# Designing a minibinder for the copper chaperone PCu(A)C

The target is the copper chaperone PCu(A)C from Xanthomonadaceae, possibly a single domain of it.

Target sequence: MNASRLLLGSFLFALASAASAATACAPTIDKPWVRSAPPGAKSLAGYLVLRNGCDAPVTVVDVESLDFGMPMIHRTVEEGGVSRMRPAGKLEVPPGGELRFEPGGLHLMLMRPLRPLADGDVARVRLVLADGRRVFAEFPVRRAAP

Starting binder, 74 residues: QSEEGMSEGELEARLSRLLREAPMIAMLGDSEELARQYMERVEEAIRVARRLGEDDLAATAEERLADARARRAQ

Structure prediction before any mutation:
Amino acid sequence: MNASRLLLGSFLFALASAASAATACAPTIDKPWVRSAPPGAKSLAGYLVLRNGCDAPVTVVDVESLDFGMPMIHRTVEEGGVSRMRPAGKLEVPPGGELRFEPGGLHLMLMRPLRPLADGDVARVRLVLADGRRVFAEFPVRRAAP
Amino acid sequence: QSEEGMSEGELEARLSRLLREAPMIAMLGDSEELARQYMERVEEAIRVARRLGEDDLAATAEERLADARARRAQ
Repeated sequence: MNASRLLLGSFLFALASAASAATACAPTIDKPWVRSAPPGAKSLAGYLVLRNGCDAPVTVVDVESLDFGMPMIHRTVEEGGVSRMRPAGKLEVPPGGELRFEPGGLHLMLMRPLRPLADGDVARVRLVLADGRRVFAEFPVRRAAP
Repeated sequence: QSEEGMSEGELEARLSRLLREAPMIAMLGDSEELARQYMERVEEAIRVARRLGEDDLAATAEERLADARARRAQ
């Protein structure tokens, strides 16, 4: 009788192990866009919502793009009544949480466009996670938020 | 080639090549050799940008270089 209880326990444990499909889960980029700027602008601002629908936290550590020479993640901070931009550092998104990039807050500073990017064009951008995964999206260039 | 003997046009062309190459290297992977190649391009881009008076670009490149160095030190 004790052997049957051990077998049932092992079966349940094996089923829990098979549920590790959650390791395939990845965060998603929602509402990506880049604000258009006059011709000759040295940088563009990018915005998005990073949604973590997974069971584990994710951490954003960098941004990459073939469309910009020096992309960075910056945040706007208030210092003595003046808005300043600072490197954002590591950005953790808890399980089920989100991270919003919006005007006046977090943003992508997409410095030195390597090709023309005007209203109606599309920039190609990916976020780098601390575990080495990349999350890609196409960012429409627009005058205002989608 | 030495930056000291270059015209403004030659410096601009070199900066453009460095800024195209650096993101390509970054996107190839995270190996020690690729990180070294990336940082070499960014270091030269900083010097060339300063020569061209592109100080905001140079400052941004310095931030990226510091971040790359910090990640390697871990």

The target's site lies mostly on strands. It offers nonpolar L66, M70, M72, M111 and L114 among charged D62, E64, R112, R126 and R134. The binder meets it mainly through helices 1 and 3.

All structures and binding effects here are computed rather than measured. Each design edits the best one so far, called the parent.

## R71K

Problem: Does lysine in place of arginine matter in helix 3?

Solution: R71K is predicted to bind about as well as the parent, which stays. Either positive side chain forms a salt bridge with target D62.

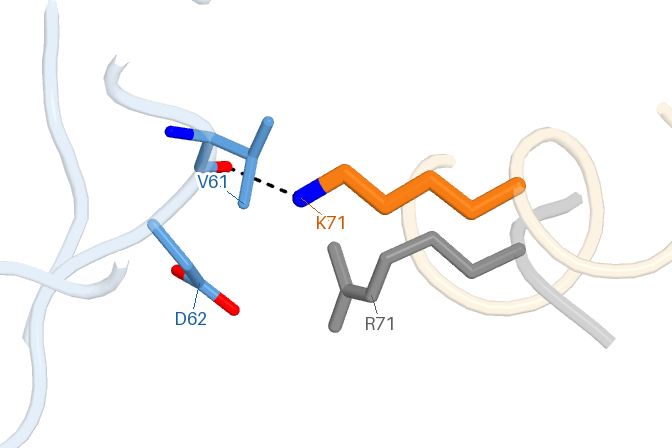
R71K beside target V61 and D62, with the old side chain gray, the new one orange and target residues blue. Throughout, dashed lines are the polar contacts of just the one model drawn; only those that persist from model to model count as bonds in the text.

## M27F

Problem: What does an aromatic ring do at position 27 of helix 1?

Solution: M27F is predicted to bind better and becomes the parent. Like methionine, phenylalanine rests against target E64, S65, L66 and R126, and its backbone hydrogen-bonds to R126. The rigid ring may fill the same patch more snugly.

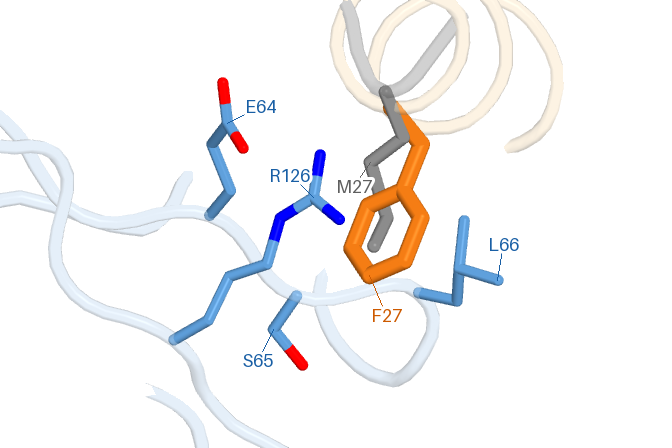
M27F with target E64, S65, L66 and R126.

## L19V

Problem: How does valine compare with leucine in helix 1?

Solution: L19V is far inferior by the score and is dropped. Leucine touches target G69, M70 and R112, whereas valine reaches only R112. It is probably too short.

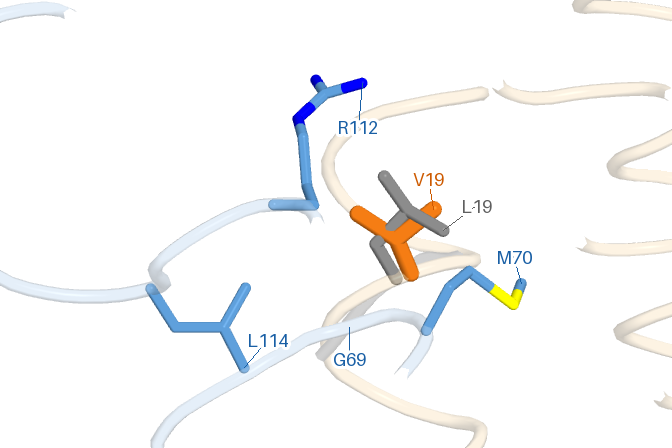
L19V with target G69, M70, R112 and L114.

## S16W

Problem: What happens when a helix 1 serine becomes tryptophan?

Solution: S16W is about level by the score, so the parent stays. Serine only grazes target R112, while tryptophan lies against target L114. The new contact brings no evident gain.

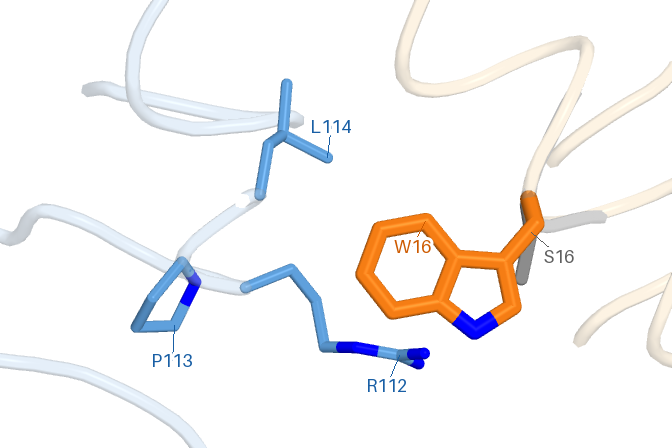
S16W near target R112, P113 and L114.

## L19M

Problem: How does methionine fare at position 19?

Solution: Superior by the score, L19M joins M27F in the parent. Methionine keeps leucine's contacts with target G69, M70 and R112, and binder L15 now meets R112 too. A longer, flexible chain may settle more easily here.

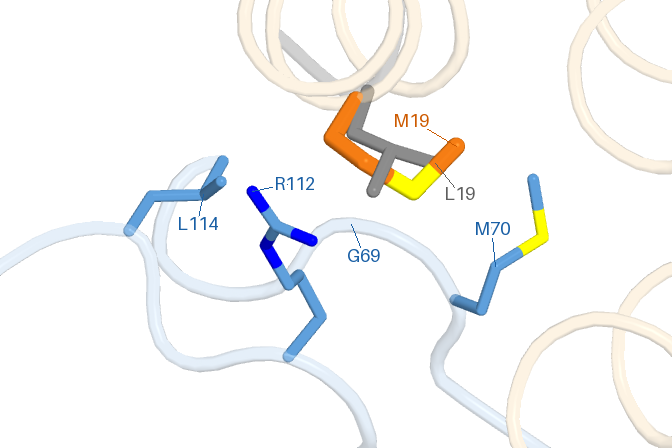
L19M with target G69, M70, R112 and L114.

## L15F

Problem: What follows from phenylalanine at position 15 of helix 1?

Solution: L15F is predicted to bind far worse and is discarded. Both residues lie against target R112, so the contacts do not explain the loss.

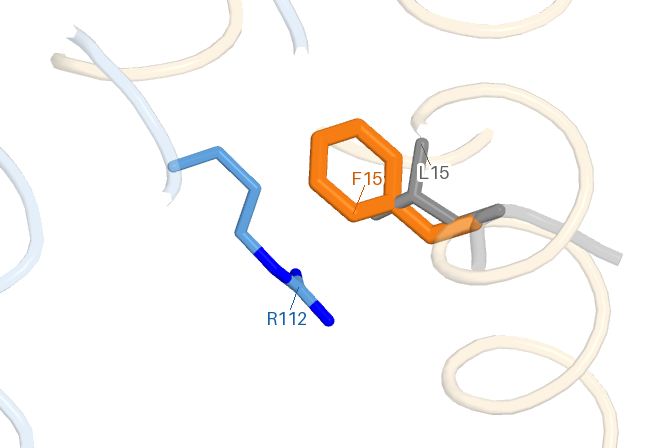
L15F beside target R112.

## D56Y

Problem: What if a helix 3 aspartate becomes tyrosine?

Solution: By the score, D56Y is far inferior, and aspartate stays. Aspartate only brushes target M111, while tyrosine presses against M109 and M111. The contacts leave the decline unexplained, but more contact is evidently not always better.

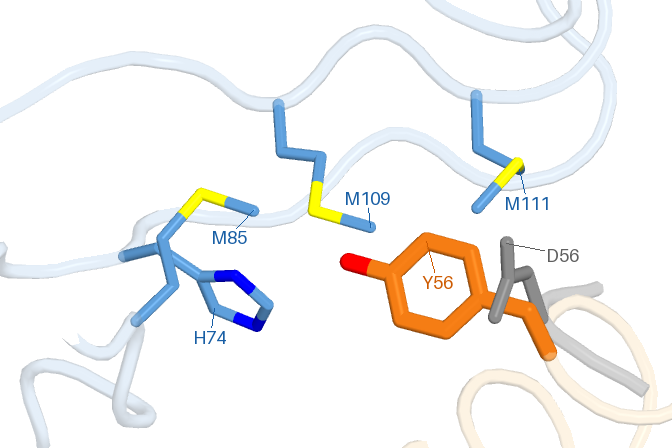
D56Y with target H74, M85, M109 and M111.

## V48I

Problem: Does a slightly larger side chain in helix 2 matter?

Solution: V48I leaves predicted binding about the same and is not kept. Neither residue touches the target steadily. Elsewhere, binder E54 gains a salt bridge with target R112, while binder D67 nears the like-charged target D62, and these effects may cancel.

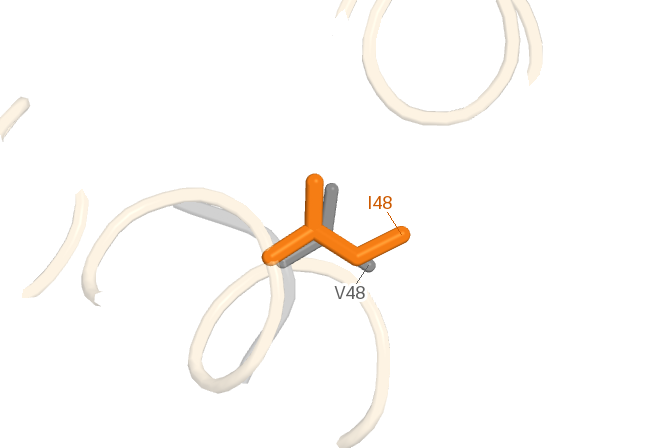
V48I, with no target residue close enough to draw.

## L57P

Problem: What does proline do in helix 3?

Solution: L57P is predicted to bind far worse and is dropped. Leucine contacts target M70, M111 and R112, but the proline design cannot be placed reliably. Proline probably sacrifices this packing and distorts the helix.

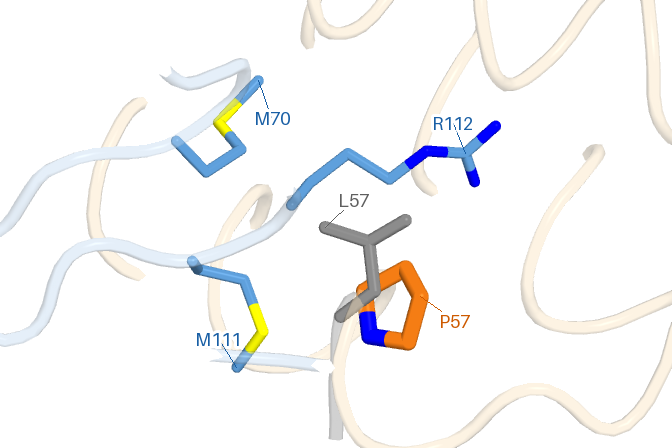
L57P laid onto the parent's pose, with target M70, M111 and R112.

## R64G

Problem: What if position 64 in helix 3 becomes glycine?

Solution: R64G is far inferior by the score, so arginine stays. It forms a salt bridge with target D62 and lies along M70 and M72. With glycine, the binder's placement is uncertain, plausibly because no side chain remains for either job.

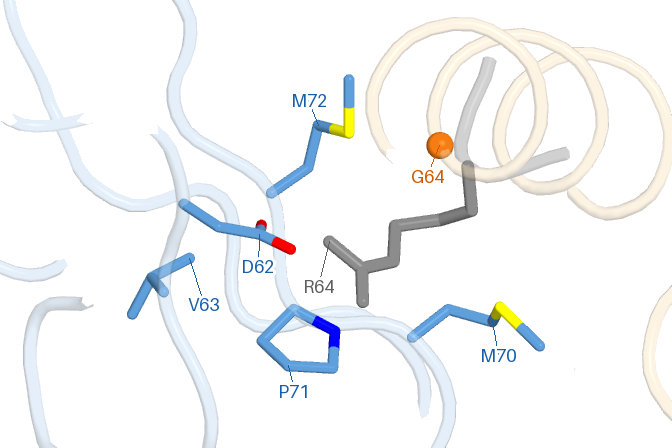
R64G laid onto the parent's pose, with target D62, M70 and M72.

## R64V

Problem: How does valine fare at the same position?

Solution: R64V is also predicted to bind far worse and is discarded. Again no dependable pose emerges. Nonpolar character alone seems insufficient, as valine lacks arginine's reach and its charge for target D62.

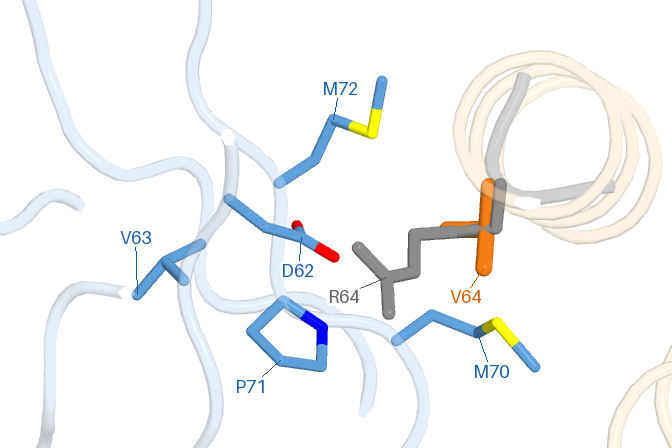
R64V laid onto the parent's pose, with target D62, M70 and M72.

## P23Y

Problem: What happens when tyrosine replaces the proline in helix 1?

Solution: Far inferior by the score, P23Y is dropped. Proline sits against target G69, while the tyrosine design has no trustworthy pose. So close to the target's backbone, there may be no room for a large ring.

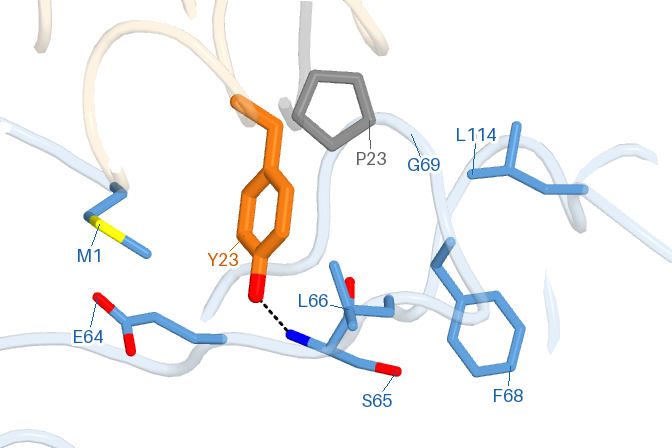
P23Y near target L66, F68, G69 and L114.

## A26G

Problem: How does glycine compare with alanine in helix 1?

Solution: A26G is predicted to bind far worse, so alanine remains. Both residues merely skim target E64, R126 and R134, but binder F27 loses its backbone hydrogen bond to R126. Glycine may loosen the helix that positions it.

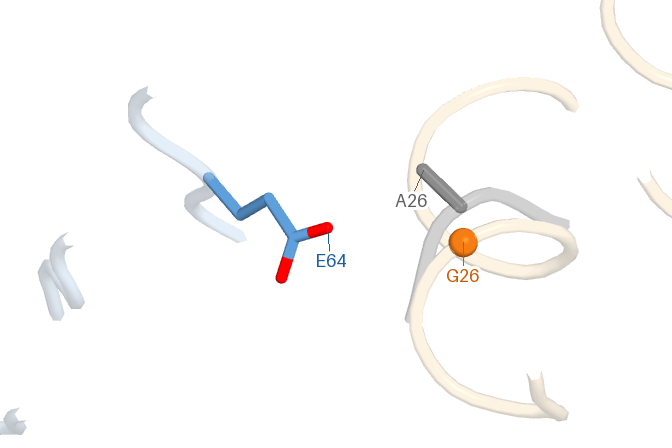
A26G beside target E64.

## T60A

Problem: What does alanine in place of threonine do in helix 3?

Solution: T60A is predicted to bind better and is carried forward with M27F and L19M. Alanine retains threonine's contacts with target M72 and M111, and binder E63 gains packing against target H74. The smaller residue may let the helix sit closer.

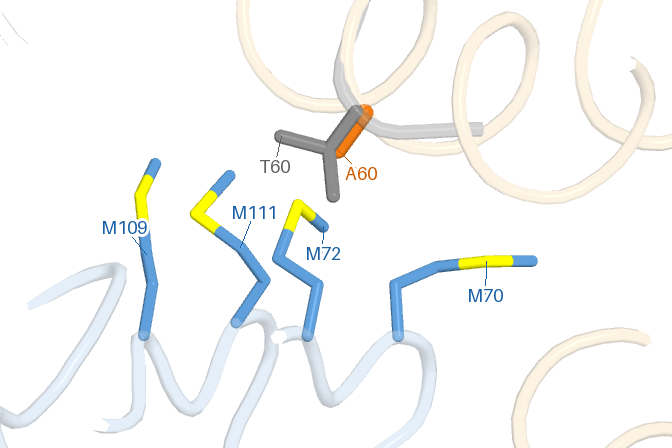
T60A with target M70, M72, M109 and M111.

## M19Q

Problem: What if position 19 holds polar glutamine?

Solution: M19Q is far inferior by the score and is not kept. Methionine contacts target G69, M70 and R112, whereas the glutamine design finds no reliable placement. Their lengths are similar, suggesting that nonpolar character matters as well as reach.

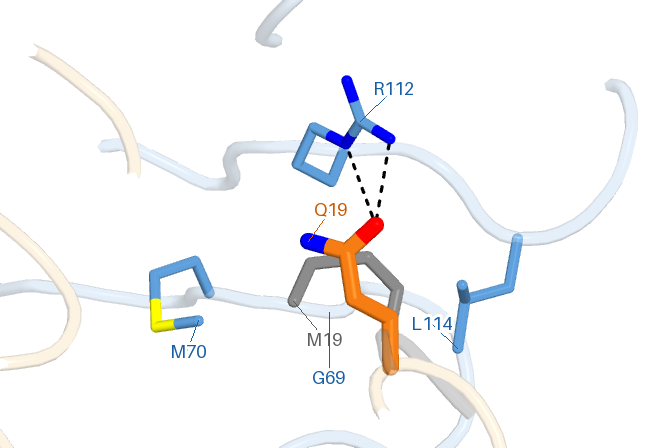
M19Q with target G69, M70, R112 and L114.

## A61I

Problem: How does isoleucine fare at position 61 of helix 3?

Solution: A61I is predicted to bind far worse, and the parent stays. Both residues touch target M70, but binder M19 loses its contact there, and binder F27 loses its hydrogen bond to target R126. The added bulk may displace helix 1, outweighing new salt bridges from binder E12 and E54 to target R112.

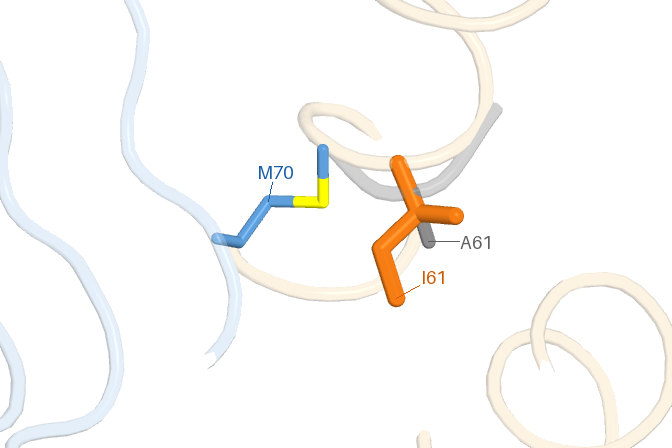
A61I beside target M70, with the parent laid onto the new pose.

## L19M + M27F + T60A

The best design overall is L19M + M27F + T60A. It is predicted to bind far better than the start, with a confidently modelled interface.

Final sequence: QSEEGMSEGELEARLSRLMREAPMIAFLGDSEELARQYMERVEEAIRVARRLGEDDLAAAAEERLADARARRAQ

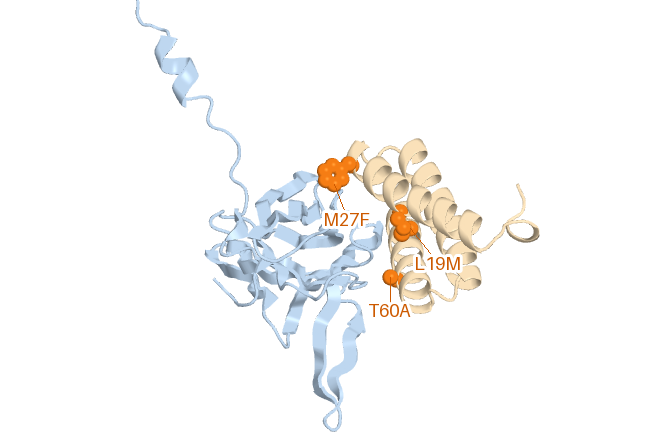
The final complex, with the target pale blue, the binder pale orange and the edited side chains as orange spheres.

## What this target wants

The predictions favor nonpolar packing around target M70, supplied by binder M19, V42, L57 and A61. Position 19 does best with a long, flexible, nonpolar chain, and position 27 with an aromatic ring beside target L66 and R126. Small alanines suit positions 60 and 61, facing the target's methionines.

Among charged residues, they favor arginine at binder position 64, which combines packing with a salt bridge to target D62. Position 71 pairs with D62 as either arginine or lysine. In the final model, binder D30, E54 and E63 add polar contacts to target R134, K42 and H74, respectively, though no edit tests them.

The predictions disfavor extra bulk at binder positions 15, 23, 56 and 61, a short or polar residue at 19, glycine at 26, proline at 57, and a short, uncharged residue at 64.